Scientist: How does a binder cover exposed aromatic rings when acidic and basic side chains lie right beside them? That is the problem at this loop-rich site on a discoidin domain-containing protein from the Terrabacteria group.

The target sequence is: MPYSTATGGTTGTCGTSNLAQGRPASASSTENSGTPAGAAFDGNTGTRWASAWSDPQWLQVDLGVSRKICRVTLQWEAAYGKAFRLEASDDMNTWTPLYSTTTGTGGTQTLNVSGTGRYVRMTGTTRGTGYGYSLFEVQVYGTP

The starting design, a helical minibinder of 75 residues, is: RLSPERRAEFRRQMDALIARHRELVAATGDEEALLSPDSLDFMYAYAEVSKYLPGVSHAQLREALRTGDYEFLLQ

The predicted pose of the binder on its target:
């Protein structure tokens, strides 16, 4: 499915609009009421989602409609995922892979991916600290 | 200053952080590494405490984690 870029007329260029901002979010857990799932998608890098201190944990956003996804940016808090995957789904039952690693180092990661789905989920399988998983922001970009 | 509700939340959070810290010390055998300026374990705990006490210093939090006594933070 081709996408014409607004900046140069090239087909298939990944968009620059964060599809996940302000969208409904859910998670496997939250550490406390101050770290809800929605805080990772509110556009405020001063807020964060934080999970319970165990494995596995997941964070998910509903983009509202199935989208072709080409880039995901993760802004990790100190409690980062050493091993995690990103997945997409249209029904929250069948998940297709976008990205996986067992050697994550936290910080801000910009990940070029290729997949299609309405829901995007990060699933952490090995924590990088003795605490849980925590993300200031997760941004999702696609082609129209 | 913390409202009674926020103070109770802080105590629960602090108790959890201290309990986890003790587990990490037992597992790693190196409390000073866990409390070092470069420790992401320490920085996570600091971020959690700072939500309640924005003026808390690293030294104050290290003291609370080492001793398990944080009442001086609530004065």
């Amino acid at each position: 499915m081709p996408y014409s870029t607004a900046t140069g007329g090239t087909t298939g260029t990944c968009g620059t609009s964060n599809l996940a901002q302000g969208r409904p979010a859910s998670a496997s857990s939250t550490e406390n009421s101050g770290t809800p799932a929605g805080a990772a998608f509110d556009g405020n890098t001063g807020t964060r989602w934080a999970s319970a201190w165990s494995d596995p944990q997941w964070l998910q956003v509903d983009l509202g409609v199935s989208r072709k996804i080409c880039r995901v940016t993760l802004q990790w808090e100190a409690a980062y995922g050493k091993a995690f995957r990103l997945e997409a789904s249209d029904d929250m039952n069948t998940w297709t892979p976008l990205y996986s690693t067992t050697t994550g180092t936290g910080g801000t990661q910009t990940l070029n991916v290729s997949g299609t789905g309405r829901y995007v989920r990060m699933t952490g399988t090995t924590r990088g600290t003795g605490y849980g998983y925590s993300l200031f922001e997760v941004q999702v970009y696609g082609t129209p | 200053r913390l409202s009674p509700e926020r103070r109770a939340e802080f105590r629960r959070q602090m108790d959890a952080l201290i309990a986890r810290h003790r587990e990490l010390v037992a597992a790693t055998g190196d409390e000073e590494a866990l409390l070092s300026p470069d420790s992401l374990d320490f920085m996570y705990a600091y971020a959690e405490v700072s939500k309640y006490l924005p003026g808390v210093s690293h030294a104050q939090l290290r003291e609370a984690l080492r001793t398990g006594d944080y009442e001086f933070l609530l004065q």

Colleague: The structures and effects on binding are all a model's predictions, plausible but unmeasured.

Scientist: Take R20L with M43L. The binder's Arg20, on helix 1, lies against target Trp53 and Tyr131, near Arg127, and hydrogen-bonds to the backbone of Trp53 and Gly130. Met43, on helix 3, grazes target Glu77 and Ala78.

Colleague: This mutant ranks far worse than the start, with no reliable placement on the target. Leucine cannot make arginine's side-chain hydrogen bonds, which may matter, but either mutation could be responsible.

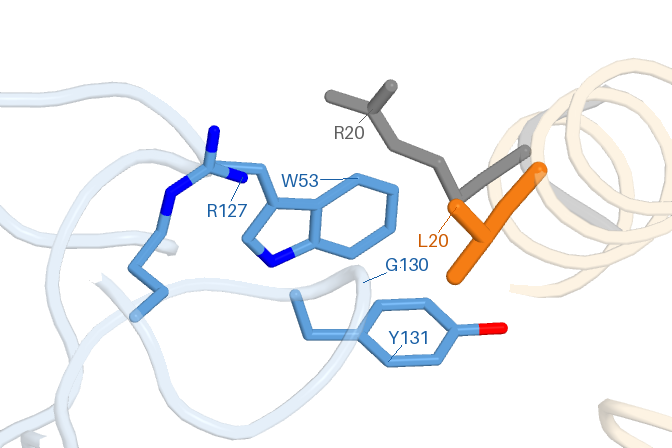
R20L overlaid on the earlier pose, with the old side chain gray, the new one orange, and target Trp53, Arg127, Gly130 and Tyr131 blue. These views use one predicted model apiece and draw its polar contacts as dashes; some don't hold up in repeat predictions, and the text doesn't count them.

Scientist: What about L40Q? Leu40, on binder helix 3, rests against target Ala78 and Tyr80.

Colleague: Predicted binding is much weaker, and the bound arrangement is uncertain. A polar amide probably suits this nonpolar patch poorly.

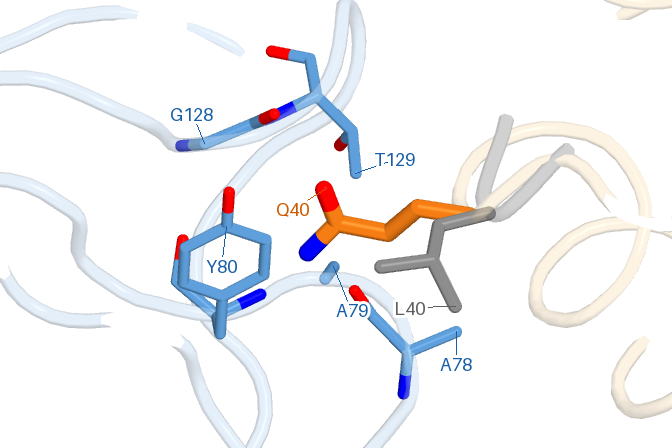
L40Q on the earlier pose, near target Ala78 and Tyr80.

Scientist: And A47H with K51S? On binder helix 3, Ala47 skims target Arg48 and Glu77, while Lys51 hydrogen-bonds to the target's Gly34 backbone and sits near its positive Arg48.

Colleague: The pair underperforms badly in silico, giving no dependable complex. Histidine may crowd the site, or serine may be too short to reach Gly34.

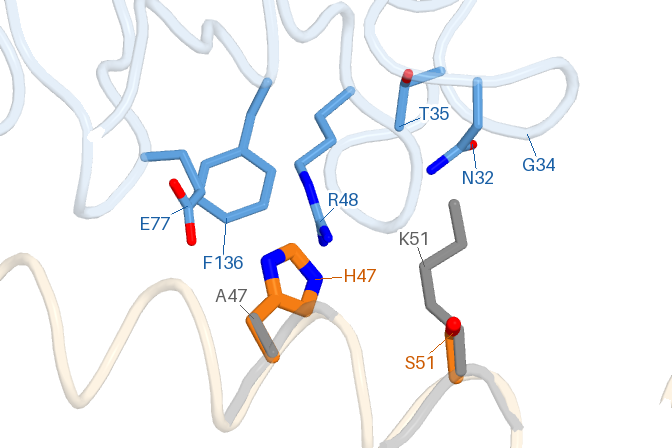
A47H and K51S on the earlier pose, near target Gly34, Arg48 and Glu77.

Scientist: Gln13, on binder helix 1, hydrogen-bonds to target Glu31 and Asn32. What does Q13K do?

Colleague: Predicted affinity decreases sharply. Lys13 forms a salt bridge with Glu31, but the hydrogen bonds to Asn32 from binder positions 13 and 48 disappear. The charge pair apparently cannot replace that polar network.

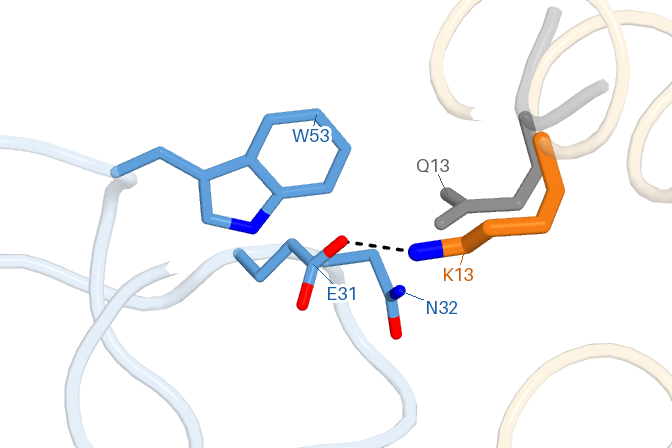
Q13K beside target Glu31, Asn32 and Trp53.

Scientist: How about R20Y with A47L? That changes the binder's arginine lying against target Trp53 and Tyr131, and its alanine bordering target Arg48 and Glu77.

Colleague: It ranks far worse, and its position on the target is unresolved. Tyrosine may miss arginine's bonds to the backbone, or leucine may be too bulky at 47.

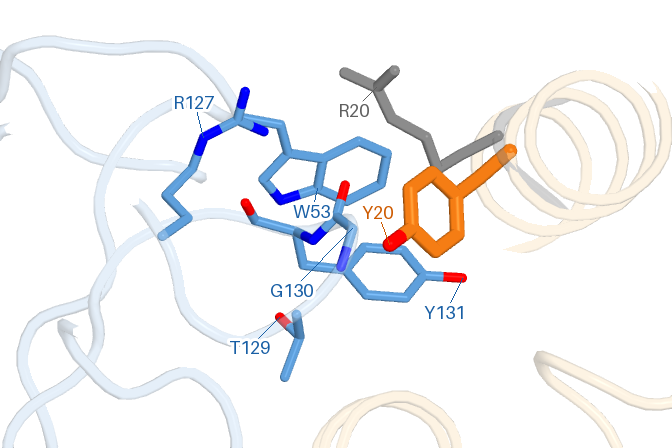
R20Y on the earlier pose, near target Trp53, Gly130 and Tyr131.

Scientist: Consider A45V with E48R, on binder helix 3. Ala45 just reaches target Tyr131. Glu48 forms a salt bridge with target Arg48 and a hydrogen bond with Asn32, and lies against the similarly charged Glu31.

Colleague: Together they are predicted to stabilize the complex, and this becomes the working design. Val45 nestles against Tyr131, while binder Arg48 forms salt bridges with target Glu31 and Glu77, despite the target's own Arg48 nearby. Binder Tyr44 gains a hydrogen bond to target Trp53 but no longer presses against Glu31. The binder also loses Gln13's bond to Glu31 and Leu17's contact with Tyr131. Better charge matching and fuller coverage of the ring could both contribute.

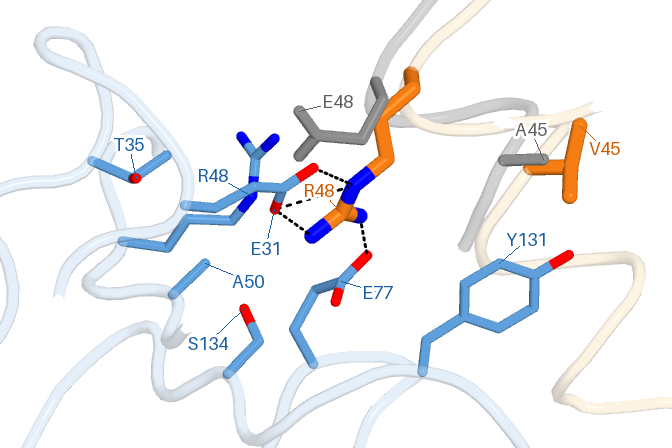
E48R and A45V with target Glu31, Arg48, Glu77 and Tyr131.

Scientist: From there, what does M43A do? Binder Met43 only brushes target Ala78.

Colleague: Predicted affinity increases, so the working design takes on this mutation too. Ala43 makes the same faint contact, leaving the gain unexplained.

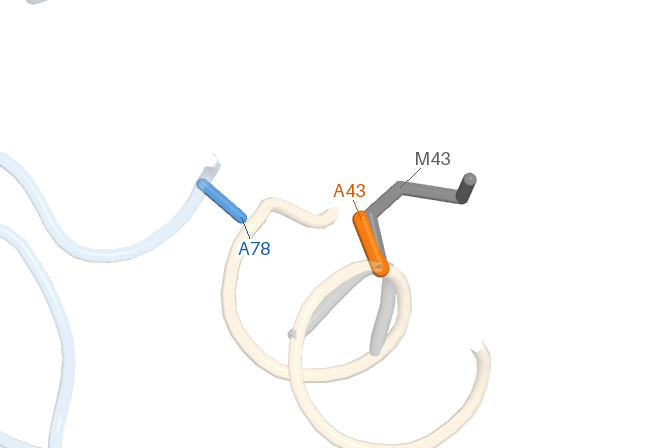
M43A beside target Ala78.

Scientist: And Y44H? Tyr44, on binder helix 3, hydrogen-bonds to target Glu31 and Trp53 and sits among Trp53, Ala79 and Tyr131.

Colleague: That ranks worse. His44 bonds to Glu31 and Glu77 but loses Trp53, and binder Arg48 loses its salt bridge to Glu77. Binder Gln13 and Leu17 gain contacts with target Asn32 and Tyr131 respectively, seemingly too little to compensate for the smaller ring.

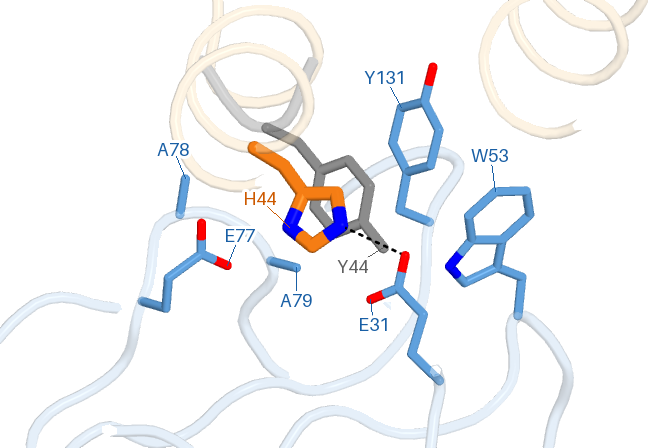
Y44H among target Glu31, Trp53, Glu77 and Tyr131.

Scientist: Ala16, on binder helix 1, now lightly touches target Trp53. How does A16V fare?

Colleague: Predicted binding is weaker. Val16 makes fuller contact with Trp53, so the contacts alone do not account for the decline.

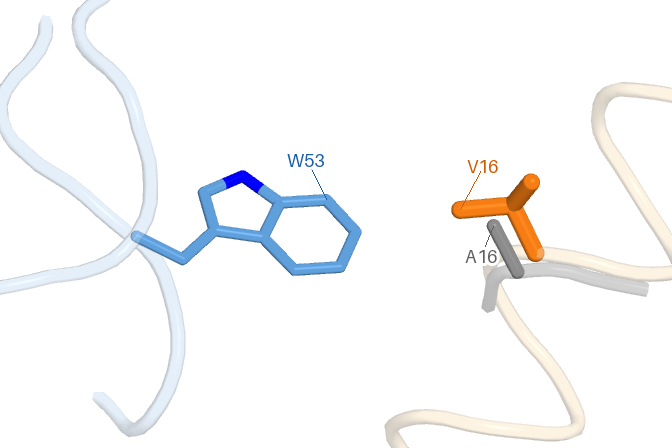
A16V beside target Trp53.

Scientist: What of R48G, at the binder arginine that pairs with target Glu31 and Glu77?

Colleague: It is predicted to destabilize the complex greatly, and no trustworthy arrangement emerges. Glycine cannot form those salt bridges and may also loosen the helix.

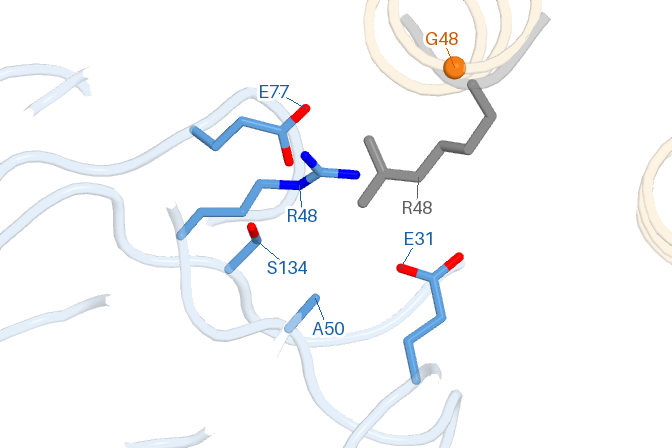
Binder R48G on the earlier pose, near target Glu31, Arg48 and Glu77.

Scientist: Then L17Q with L40M? Leu17, on binder helix 1, leans on target Trp53, and binder Leu40 covers Ala78 and Tyr80.

Colleague: Predicted affinity decreases steeply, with the binding geometry left uncertain. Glutamine may be too polar for the tryptophan contact, or flexible methionine may fit less snugly than leucine.

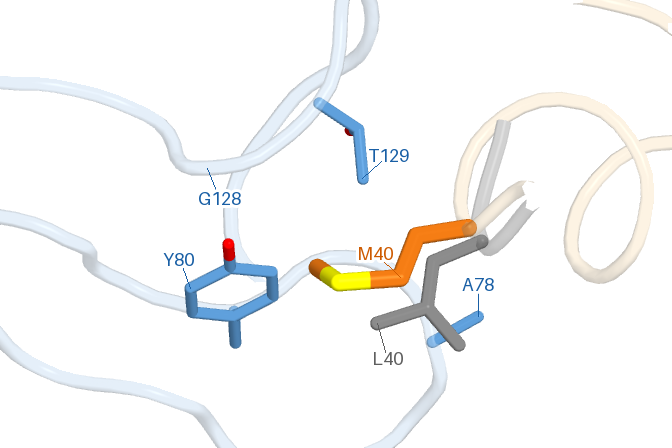
L40M on the earlier pose, near target Ala78 and Tyr80.

Scientist: Suppose Y44E comes with R48N. The binder's tyrosine contacts target Glu31, Trp53, Ala79 and Tyr131, and its arginine bridges Glu31 and Glu77.

Colleague: That mutant ranks far worse and cannot be placed reliably. Removing a ring and a positive charge while adding an acid near target glutamates plausibly harms both packing and charge balance.

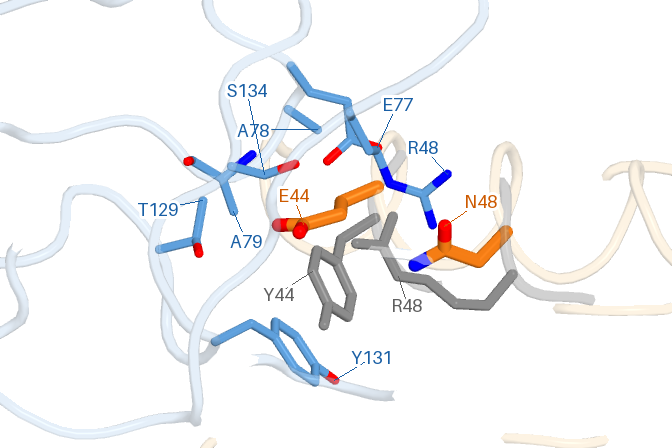
Y44E and R48N on the earlier pose, near target Glu77, Ala79 and Tyr131.

Scientist: What about R20S alone? Binder Arg20 still lies along target Trp53 and Tyr131 and bonds to the Gly130 backbone.

Colleague: Predicted binding is far weaker, without a credible bound structure. Serine is probably too short to span those rings.

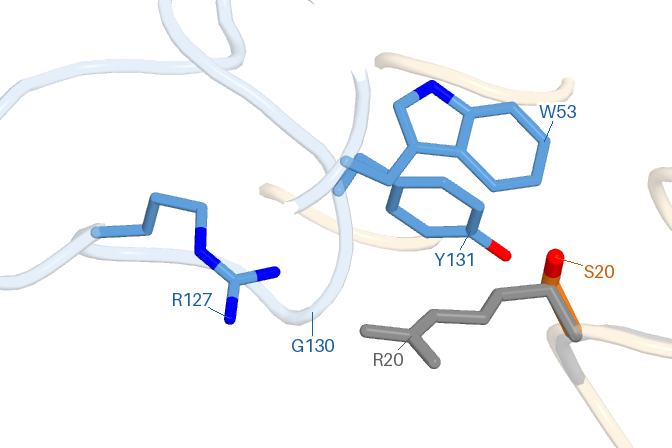
R20S on the earlier pose, near target Trp53, Gly130 and Tyr131.

Scientist: And L17F with R20E? Both original binder residues touch target Trp53, and Arg20 also sits near the target's positive Arg127.

Colleague: Predicted affinity is about unchanged, so the working design stays. Phe17 and Glu20 each contact Trp53 and Tyr131, and Glu20 meets Gly130 without the hydrogen bond. Binder Tyr44 trades Trp53 for target Arg48, Glu77 and Ala78, while binder Arg48 loses its bridge to Glu31. Added aromatic contact and less repulsion from Arg127 may offset the losses.

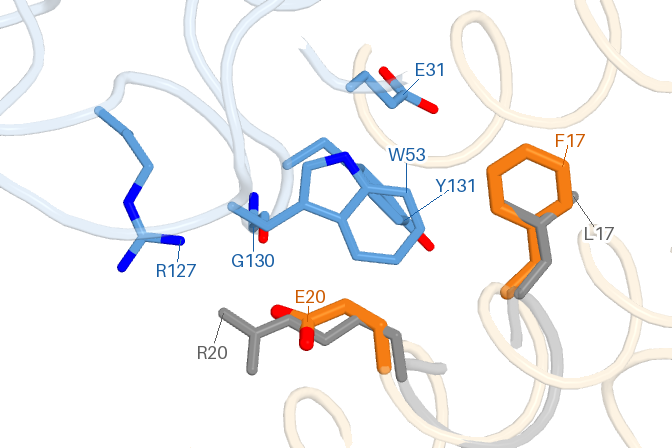
R20E and L17F with target Trp53, Arg127, Gly130 and Tyr131.

Scientist: How does Y44R with R48V do? These replace the binder's ring between target Trp53 and Tyr131 and its partner for Glu31 and Glu77.

Colleague: It underperforms heavily in silico, with no well-defined docking. Arginine at 44 presumably cannot stand in for both the ring and the charge at 48, though the effects are not separated.

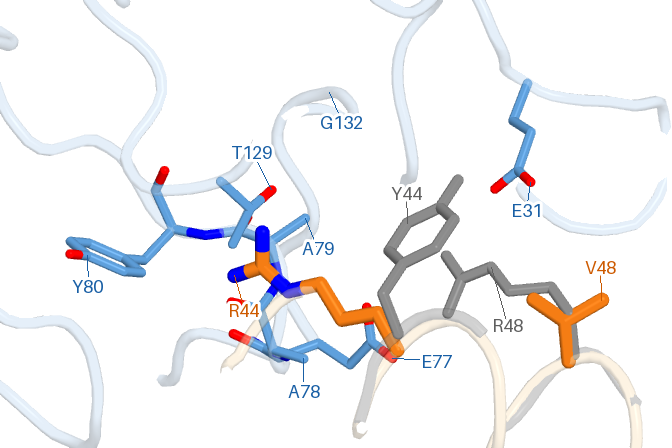
Y44R and R48V on the earlier pose, near target Glu31, Glu77 and Ala79.

Scientist: Binder Ala43 makes glancing contact with target Ala78. What happens with A43Y?

Colleague: It ranks about the same, and alanine is kept. Tyrosine also only grazes Ala78, suggesting that this position has room and that small size alone does not explain alanine's advantage over methionine.

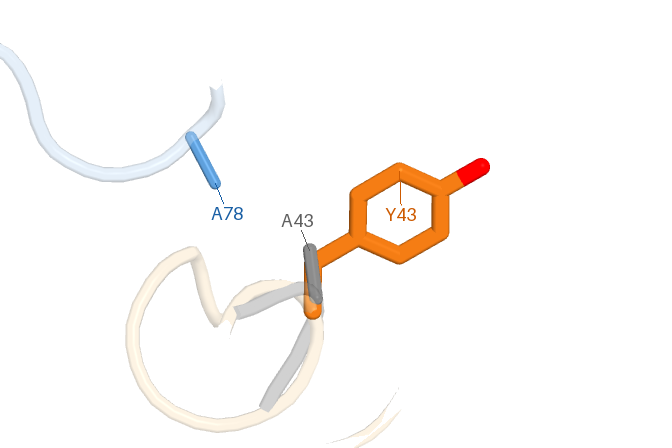
A43Y beside target Ala78.

Scientist: And V45D, where the binder's valine rests on target Tyr131?

Colleague: Predicted affinity decreases greatly, and no convincing complex forms. Holding a carboxylate against that ring probably costs hydration and sacrifices nonpolar contact.

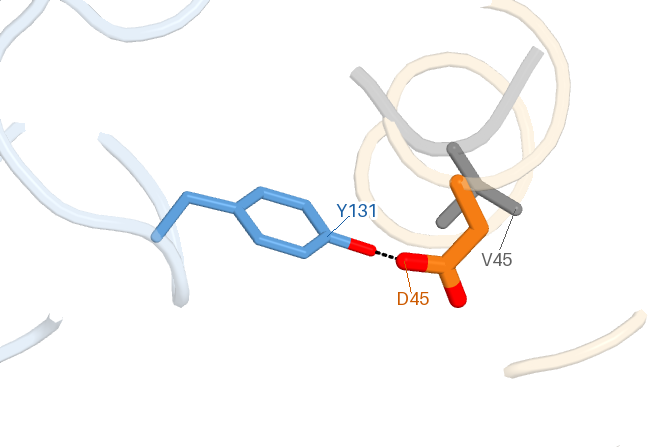
V45D on the earlier pose, beside target Tyr131.

Scientist: Which design comes out best overall?

Colleague: The one carrying A45V, E48R and M43A. It ranks far better than the start, and its interface is predicted with confidence.

Its sequence is: RLSPERRAEFRRQMDALIARHRELVAATGDEEALLSPDSLDFAYVYARVSKYLPGVSHAQLREALRTGDYEFLLQ

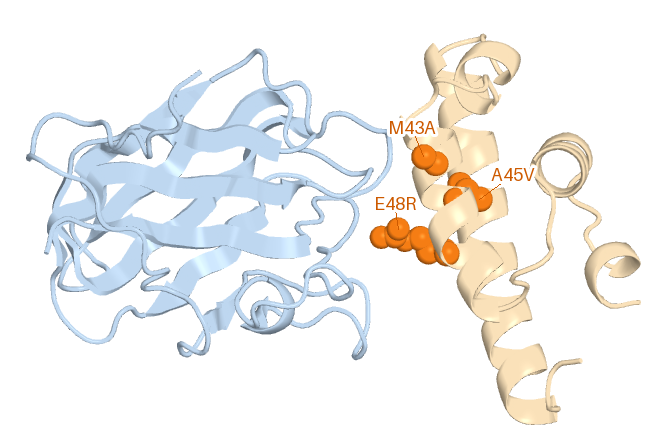
The final complex, with the target pale blue, the binder pale orange, and side chains that differ from the start as orange spheres.

Scientist: So what does this target want from a binder?

Colleague: The predictions favor covering target Trp53 and Tyr131. Binder helix 1 does this with nonpolar Leu17 and Leu24 and the long Arg20, where glutamate is also tolerated alongside Phe17. Helix 3 supplies Tyr44, a large ring that also hydrogen-bonds, nonpolar Val45, and Asp41, which bonds to the target's Gly130 backbone. Leu24 and Asp41 are never varied, so their roles rest on contacts alone.

Around that core, the predictions favor leucine at binder position 40, against target Ala78 and Tyr80, and arginine at 48, facing target Glu31 and Glu77. Position 43 accepts alanine or tyrosine. They disfavor serine at 20, glutamine at 40, histidine at 44, an acid at 45 and glycine at 48. Lysine at 13 and valine at 16 are also disfavored, showing that a new salt bridge or closer contact need not strengthen predicted binding.